Scientist: The target is dihydroneopterin aldolase from Haloferula.
Target sequence: MSAAWIHVRGLEVSTRIGVPDEERAQPQALKVDLDMKPAASFSEMADEVARTIDYHAVSLAVEKLAAAGERKLVETLADEIADLVLGEFGAVVVRVKIRKFILPQTEWVGVSVEKERS
Starting nanobody, numbered sequentially along the chain: QVKLEESGGGLVQAGGSLRLSCAASGSTDSIYAMGWFRQAPGKEREFVADIFLKVGLTYYADSVKGRFTIYRDNYKNTVYLQMNSLKPEDTAVYYCNAERRFSRSSYWGQGTQVTVSS

The predicted pose of the binder on its target:
């Protein structure tokens, strides 16, 4: 497995999420970070676009996923994002971090998950 | 190039059902999402439903949840929109949309008219 990673940092998403009903009534902004490991090393890609992971398409897909419906747990959204990147975009490993800005005594709270393609 | 061909529109009474189809042809191998938007006269085009083709995740506008179902045909690069419990406010031109990896453009069909009479 190569040491290659493709990154998205600070992707803002708008989502209805949270355990209290009033928190889910309006969308809130979260920040998503992704680390995505492609199947090929960078040298194996040989400058061929089809061999890499399209971080622009991934970013648009994640925005769409987050905007749809509502969820109680940020853990749920993180797991869904990980499965999307693995299943739709062909990453062999994905790391997802989500920052939530709901507690005024903190800069943020959040979750992270790492998943591998089975 | 991707071509999208919609079918299945028509005139239906309120409470009735229609099924729209969208067939993709051409360079379809990198399509990762297909979906439907609609536009009523004098209104902006609005999102209706979307599906991620490999993972099968679906998303709906709040106004159609529970009444509309998007699904795909595994063999034909075809998606369907089953529209049940139709209302006059569902009257619009429905456009199929597709997103490809490594494309800067979204792809759109020609539109199919749905008219729901009271």
């Amino acid at each position: 497995m190569s040491a290659a990673w493709i990154h998205v940092r600070g992707l803002e998403v708008s989502t209805r999420i949270g355990v209290p009903d009033e928190e889910r009534a309006q969308p809130q902004a979260l920040k998503v970070d992704l680390d995505m490991k492609p199947a090929a090393s960078f040298s194996e890609m040989a400058d061929e676009v089809a061999r890499t992971i399209d971080y622009h398409a991934v970013s648009l897909a994640v925005e769409k996923l987050a905007a749809a419906g509502e969820r109680k747990l940020v853990e749920t959204l993180a797991d869904e994002i990980a499965d999307l990147v693995l299943g739709e975009f062909g990453a062999v490993v994905v790391r997802v971090k989500i920052r939530k800005f709901i507690l005024p005594q903190t800069e943020w709270v959040g979750v992270s998950v790492e998943k591998e393609r089975s | 190039q991707v071509k999208l061909e919609e079918s299945g529109g028509g005139l239906v009474q309120a409470g009735g059902s229609l099924r729209l189809s969208c067939a993709a042809s051409g360079s379809t191998d990198s399509i990762y999402a297909m979906g439907w938007f609609r536009q009523a006269p004098g209104k902006e085009r609005e999102f209706v439903a979307d599906i991620f083709l490999k993972v099968g995740l679906t998303y709906y506008a709040d106004s159609v949840k529970g009444r509309f179902t998007i699904y795909r045909d595994n063999y034909k690069n075809t998606v369907y929109l089953q529209m049940n419990s139709l209302k006059p406010e569902d009257t619009a031109v429905y456009y199929c949309n597709a997103e490809r990896r490594f494309s800067r453009s979204s792809y759109w069909g020609q539109g199919t008219q749905v008219t729901v009479s009271s």
Structures and binding outcomes alike are computed here, judged from modelled complexes and never measured.

Scientist: The first candidate is R101L, in CDR3. Is it affinity-enhancing, affinity-reducing or affinity-neutral?

Colleague: Affinity-enhancing, by prediction, so R101L becomes the reference. The binder's R101 lies against the target's F89, and L101 keeps that same contact. My inference is that a greasy leucine suits a phenylalanine better than a charged arginine does.

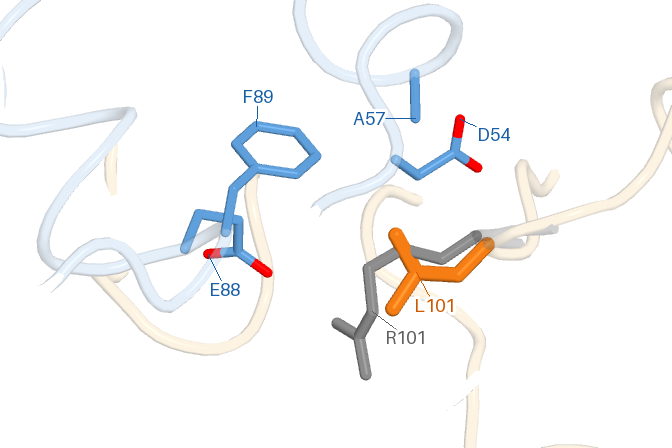
Close-up of R101L, with the old side chain in gray, the new one in orange and target residues D54, A57, E88 and F89 in blue. Each close-up shows one of several predicted models, with close polar atoms joined by dashes; the description keeps to bonds found in a majority of the models.

Scientist: Next is V55I/N97R/E99L, one change in CDR2 and two in CDR3. Better binder, worse binder or equivalent?

Colleague: Worse binder, as modelled, and the reference stays. I55 keeps its backbone hydrogen bond to target E88 but trades side-chain contact with E88 for contact with L84. E99 had a salt bridge with target K64, which L99 cannot make, while R97 brings a second positive charge near that lysine. The salt bridge from binder D62 to target R16 also disappears. The likeliest reason is poorer charge matching around K64, though the three changes can't be separated.

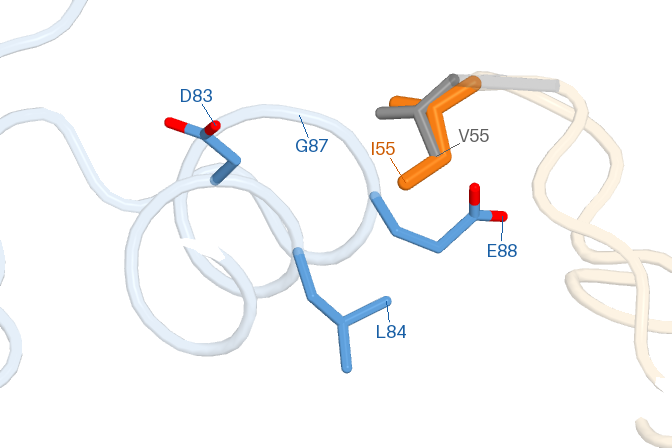
Close-up of V55I, with target residues D83, L84, G87 and E88.

Scientist: Then Y32F/F52L, pairing CDR1 with CDR2. Hypothetically, would it leave this binder worse at binding the target, or better?

Colleague: Much worse, the predictions say, so the reference is unchanged. In the reference, Y32 touches target A57, E88 and F89, and F52 fills a spot beside A61, L84 and E88. With both changed, the model can't place the binder reliably, so there are no new contacts to read. Losing the aromatic ring at 52 may matter, but this pair alone can't show it.

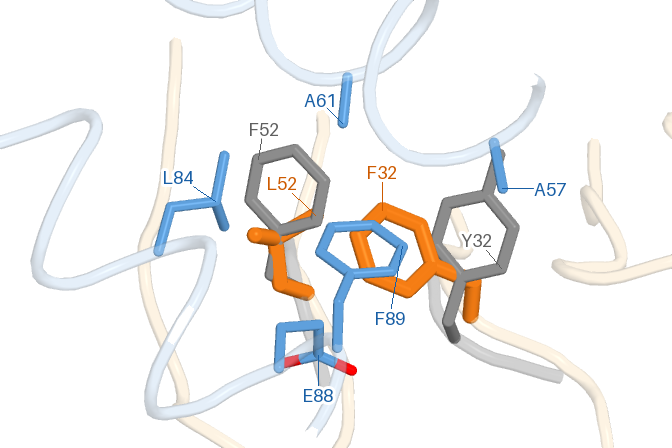
Close-up of Y32F and F52L, the variant laid onto the earlier design's pose, with target residues A57, A61, L84, E88 and F89.

Scientist: Y32F by itself, then. Should I expect it to leave binding intact, or change it?

Colleague: Change it, for the better, by prediction. Y32F joins R101L in the reference. F32 still meets target A57, E88 and F89, and binder E99 now also rests against L60. Those contacts hardly explain the gain; perhaps this mostly greasy patch doesn't need the tyrosine's hydroxyl. Since Y32F is favorable alone, suspicion for the previous failure shifts to F52L, at least in combination with F32.

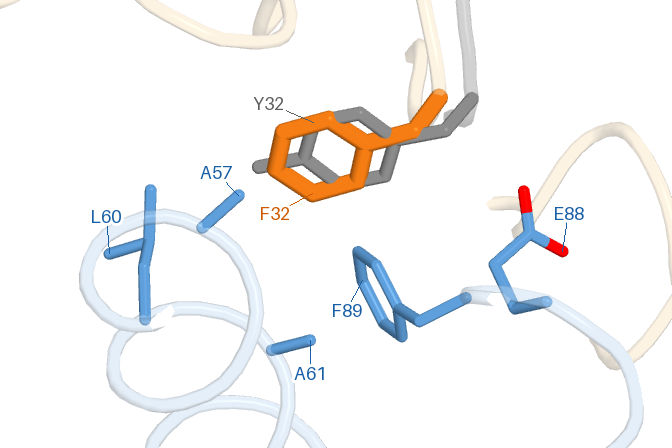
Close-up of Y32F, with target residues A57, L60, A61, E88 and F89.

Scientist: The next candidate is L53D/E99G, in CDR2 and CDR3. Does it help or hurt?

Colleague: It hurts badly, according to the model, and the reference holds. L53 only grazes target E88, and so does D53. G99 gives up the contact E99 had with L60. The whole binder also moves: F32 picks up L60 and A61, and F47 reaches A68, but Y59 lets go of K64 and A68, and D62 loses its salt bridge with R16. An acidic D53 facing the acidic E88 is a plausible cause, but E99G could share the blame.

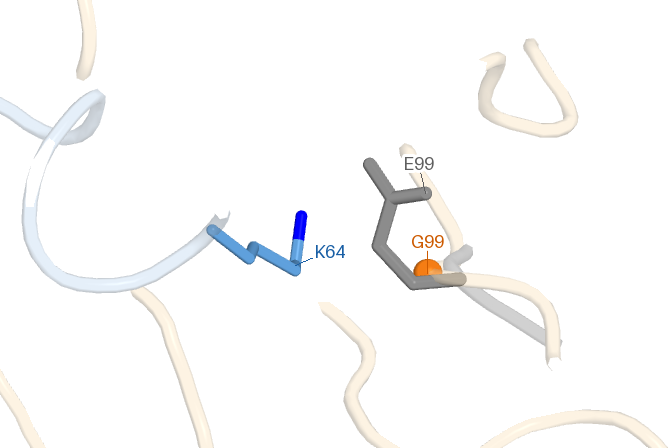
Close-up of E99G, the old binder laid onto the new pose, with target residue K64.

Scientist: What about V55D/Y59D, both in CDR2? Could it cost the binder some of its grip?

Colleague: Yes, the predicted grip loosens greatly, and the reference remains. V55 sits against target G87 and E88 and hydrogen-bonds to E88 through its backbone; Y59 covers K64 and A68. With two aspartates the model finds no dependable placement. I'd infer that acid is a poor substitute for these uncharged side chains, without knowing which change does more harm.

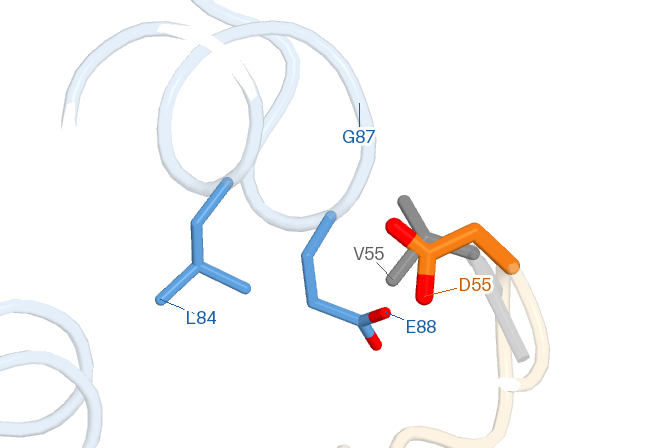
Close-up of V55D, the variant laid onto the earlier design's pose, with target residues L84, G87 and E88.

Scientist: Now L53D alone. How would you categorise it: enhancing, reducing or neutral?

Colleague: Strongly affinity-reducing, by prediction, so it isn't carried forward. L53 has only a light touch on target E88, yet placing D53 there leaves the model without a trustworthy complex. Repulsion between two acids is the simplest inference. It also shows that L53D is enough to spoil this reference without E99G.

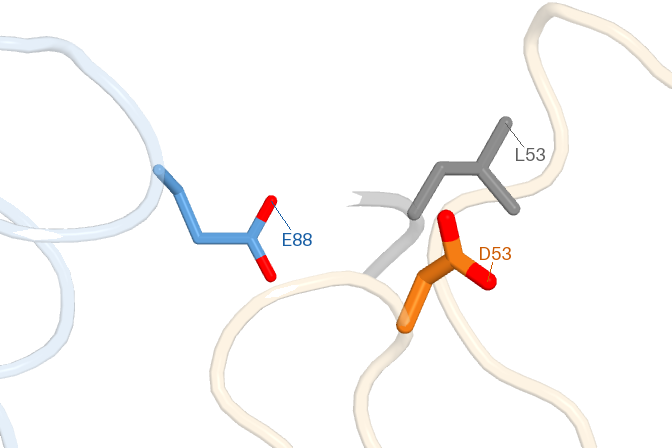
Close-up of L53D, with target residue E88.

Scientist: Y59E puts an acid at the end of CDR2, near a lysine. Better binder, worse binder or equivalent?

Colleague: A far worse binder, as computed, and the reference is kept. Y59 lies along target K64 and A68. On charge alone, E59 might be expected to welcome K64, but the modelled complex is too uncertain to show any such pairing. My inference is that this position needs greasy bulk more than it needs a negative charge.

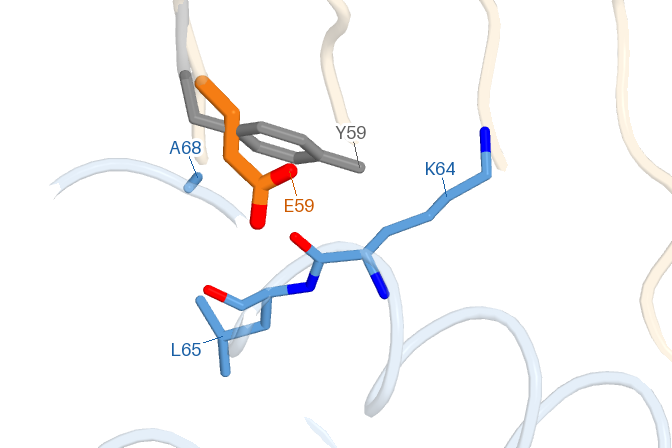
Close-up of Y59E, the variant laid onto the earlier design's pose, with target residues K64, L65 and A68.

Scientist: Next, L53H/K54R/S103E, two changes in CDR2 and one in CDR3. Hypothetically, is the binder better or worse at holding the target with them?

Colleague: Much worse, in the predictions, and the reference stands. H53 loses the faint contact with target E88. K54 bonds to E88 through its own backbone, whereas R54 uses its side chain to reach the backbone of E88. E103 grazes K64, where S103 had brushed H56. The binder shifts, F32 swaps A57 and F89 for A61, K64 and L84, and D50 loses its salt bridge with K64. That lost charge pair may contribute, but no single change can be blamed.

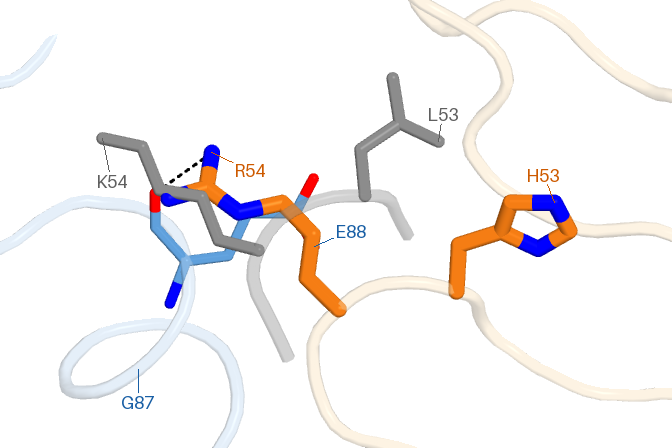
Close-up of K54R and L53H, with target residues G87 and E88.

Scientist: A33E/Y59L changes CDR1 and the end of CDR2. Should I expect binding to stay intact or change?

Colleague: Change, for the better, by prediction, and both changes enter the reference. A33 has no steady contact with the target, while E33 lies against K64 and forms a salt bridge with it. L59 keeps K64 and A68 and adds L65. E99 does lose its contact with L60. A new charge pair plus a greasy side chain on a partly greasy patch is a reasonable explanation, though the two aren't tested apart here.

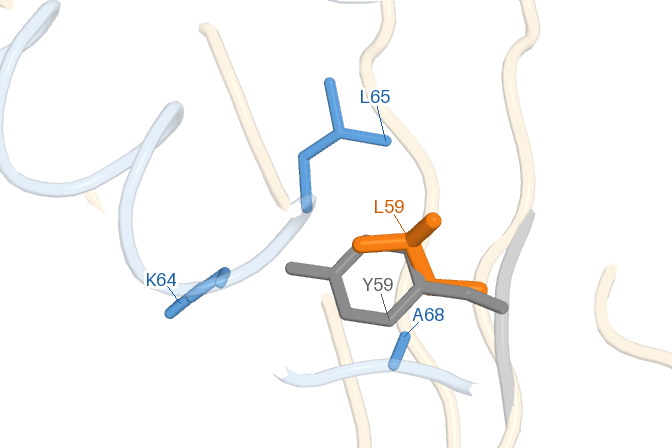
Close-up of Y59L, with target residues K64, L65 and A68.

Scientist: S103E on its own, in CDR3. Does it help or hurt?

Colleague: Neither, the model suggests; it ranks about level, and the reference keeps S103. Serine and glutamate both merely brush target H56. A side chain this marginal to the interface probably has little influence.

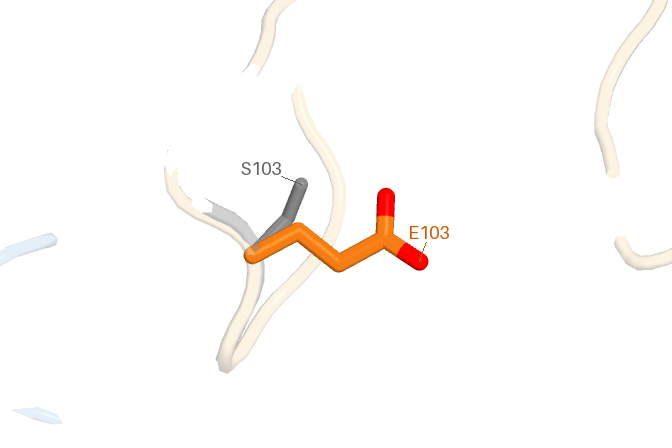
Close-up of S103E, with no target residue close enough to be drawn.

Scientist: F32Y/L53D/S103E is next. Could it cost the binder some of its grip?

Colleague: Yes, the grip is expected to loosen, and the reference doesn't move. Y32 keeps target A57 and F89 but loses E88. D53 and E103 touch no more than the residues they replace. Elsewhere, F47 gains K64, F52 gains F89 and G56 gains a backbone hydrogen bond to E88, while E33 loses its packing against K64, V55 its contact with E88 and L59 its contact with A68. Acid beside E88 is again my inferred suspect, since S103E is neutral alone, but F32Y is untested by itself.

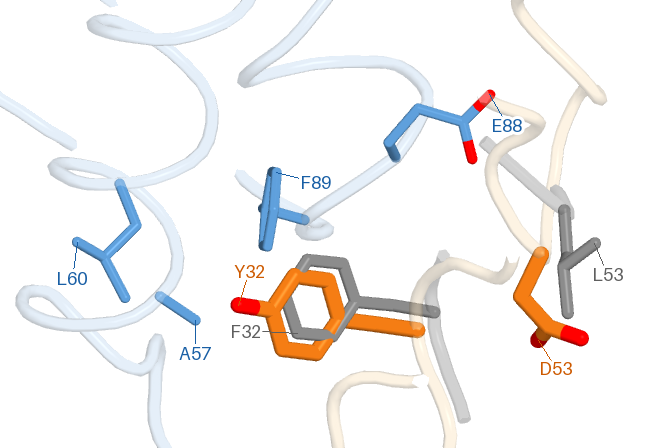
Close-up of F32Y and L53D, with target residues A57, L60, E88 and F89.

Scientist: Then F32Y/E99G/R100A, one change in CDR1 and two in CDR3. Enhancing, reducing or neutral?

Colleague: Affinity-enhancing, by prediction, and all three changes join the reference. Y32 holds the same target residues as F32: A57, E88 and F89. E99 only grazed K64, and G99 doesn't touch the target steadily; neither R100 nor A100 does either. E33 even loses its packing against K64. The contacts don't explain this gain, and it can't be assigned to any one change.

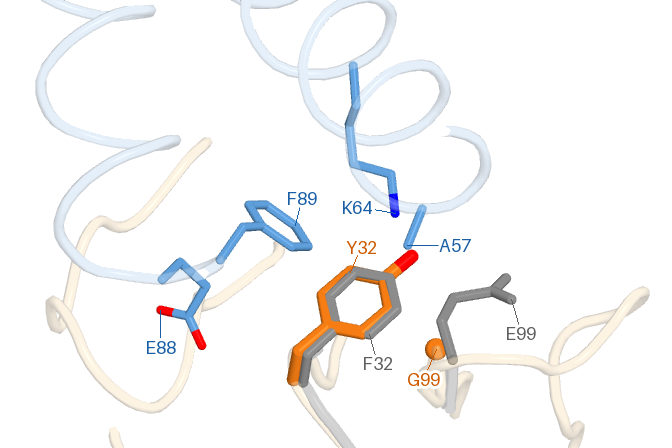
Close-up of F32Y and E99G, with target residues A57, K64, E88 and F89.

Scientist: L59Y restores the original CDR2 residue. Better binder, worse binder or equivalent?

Colleague: A far worse binder, as predicted, so L59 stays in the reference. Y59 touches the same target residues as L59, namely K64, L65 and A68, though D50 no longer lies against K64. The contact list is too similar to account for so large a drop. Perhaps the smaller, fully greasy leucine simply fits this patch better.

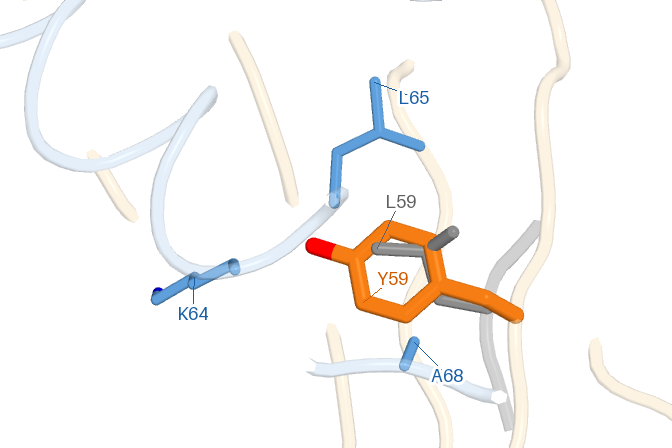
Close-up of L59Y, with target residues K64, L65 and A68.

Scientist: D50M removes a charge from CDR2. Hypothetically, would the binder be worse at binding the target for it, or better?

Colleague: Neither, by prediction; it comes out about the same, and the reference retains D50. M50 still rests on target K64 but gives up the salt bridge, while E33 gains packing against that lysine. I'd infer that E33 supplies enough negative charge there to cover the loss.

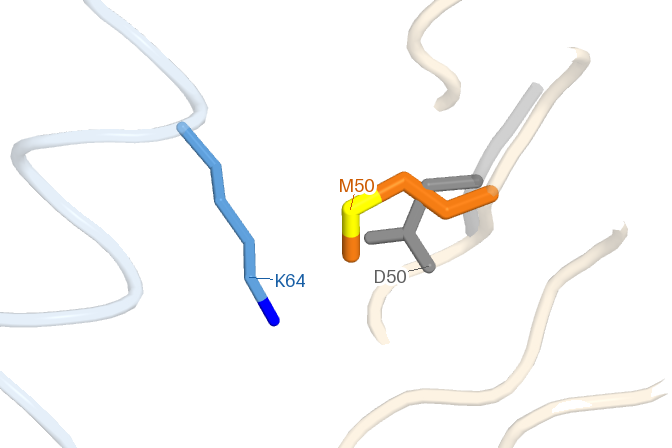
Close-up of D50M, with target residue K64.

Scientist: And Y32Q/N97Y, in CDR1 and CDR3? Should I expect binding to stay intact or change?

Colleague: Change, much for the worse, according to the model, and the reference is kept. Y32 holds target A57, E88 and F89, while N97 has no steady contact. With Q32 and Y97 the predicted placement is unreliable. Losing the aromatic ring at 32 is a likely contributor, but N97Y isn't tested separately.

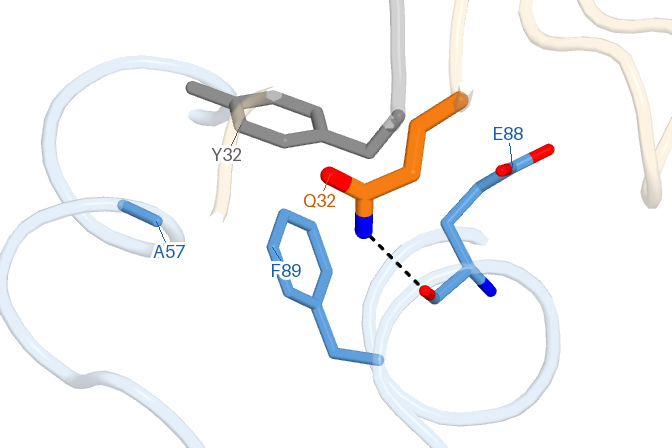
Close-up of Y32Q, with target residues A57, E88 and F89.

Scientist: So which design finishes best?

Colleague: The reference with A33E, Y59L, E99G, R100A and R101L, and with Y32 back as in the start. It is predicted to bind far better than the starting design.
Final sequence: QVKLEESGGGLVQAGGSLRLSCAASGSTDSIYEMGWFRQAPGKEREFVADIFLKVGLTLYADSVKGRFTIYRDNYKNTVYLQMNSLKPEDTAVYYCNAGALFSRSSYWGQGTQVTVSS

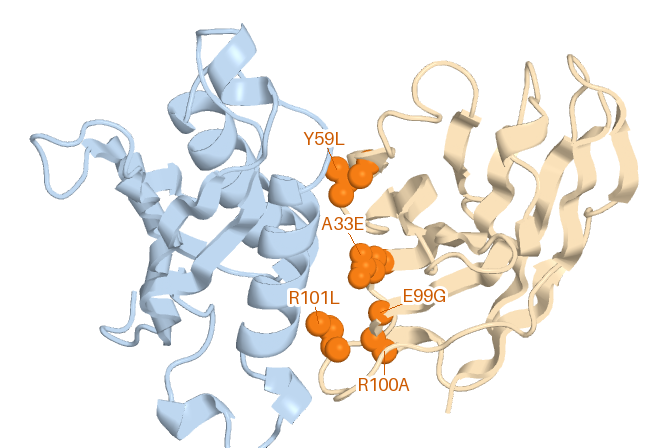
The whole final complex, with the target pale blue, the binder pale orange and the side chains that differ from the start shown as orange spheres.

Scientist: What does this target want from a binder, then?

Colleague: The predictions favor greasy and aromatic side chains around a charged center. At 32, keep an aromatic: phenylalanine and tyrosine both appear in improved designs, while glutamine appears only in a pair that ranks far lower. F52 is best left alone, since F52L does badly alongside a Y32F that is favorable by itself. L101 suits F89 better than arginine does, and leucine is the best choice seen at 59, where tyrosine ranks far lower in the later design and acids do poorly.

Target K64 wants negative charge nearby. E33 and D50 both supply it, and with E33 present, D50 can become methionine at no predicted cost. Adding positive charge near K64 looks unwise, though R97 was only tried in company.

Near target E88, avoid acid: L53D ranks far lower alone, and V55D does so in a pair. K54 and V55 both hold E88 through their backbones, and every candidate that changes either one ranks lower, always with other changes present. F102, which contacts V49, T52 and D54, and D62, which pairs with R16, were never changed, so keeping them is the cautious choice. Positions 99 and 100 tolerate small residues in the best design, and 103 seems to matter little.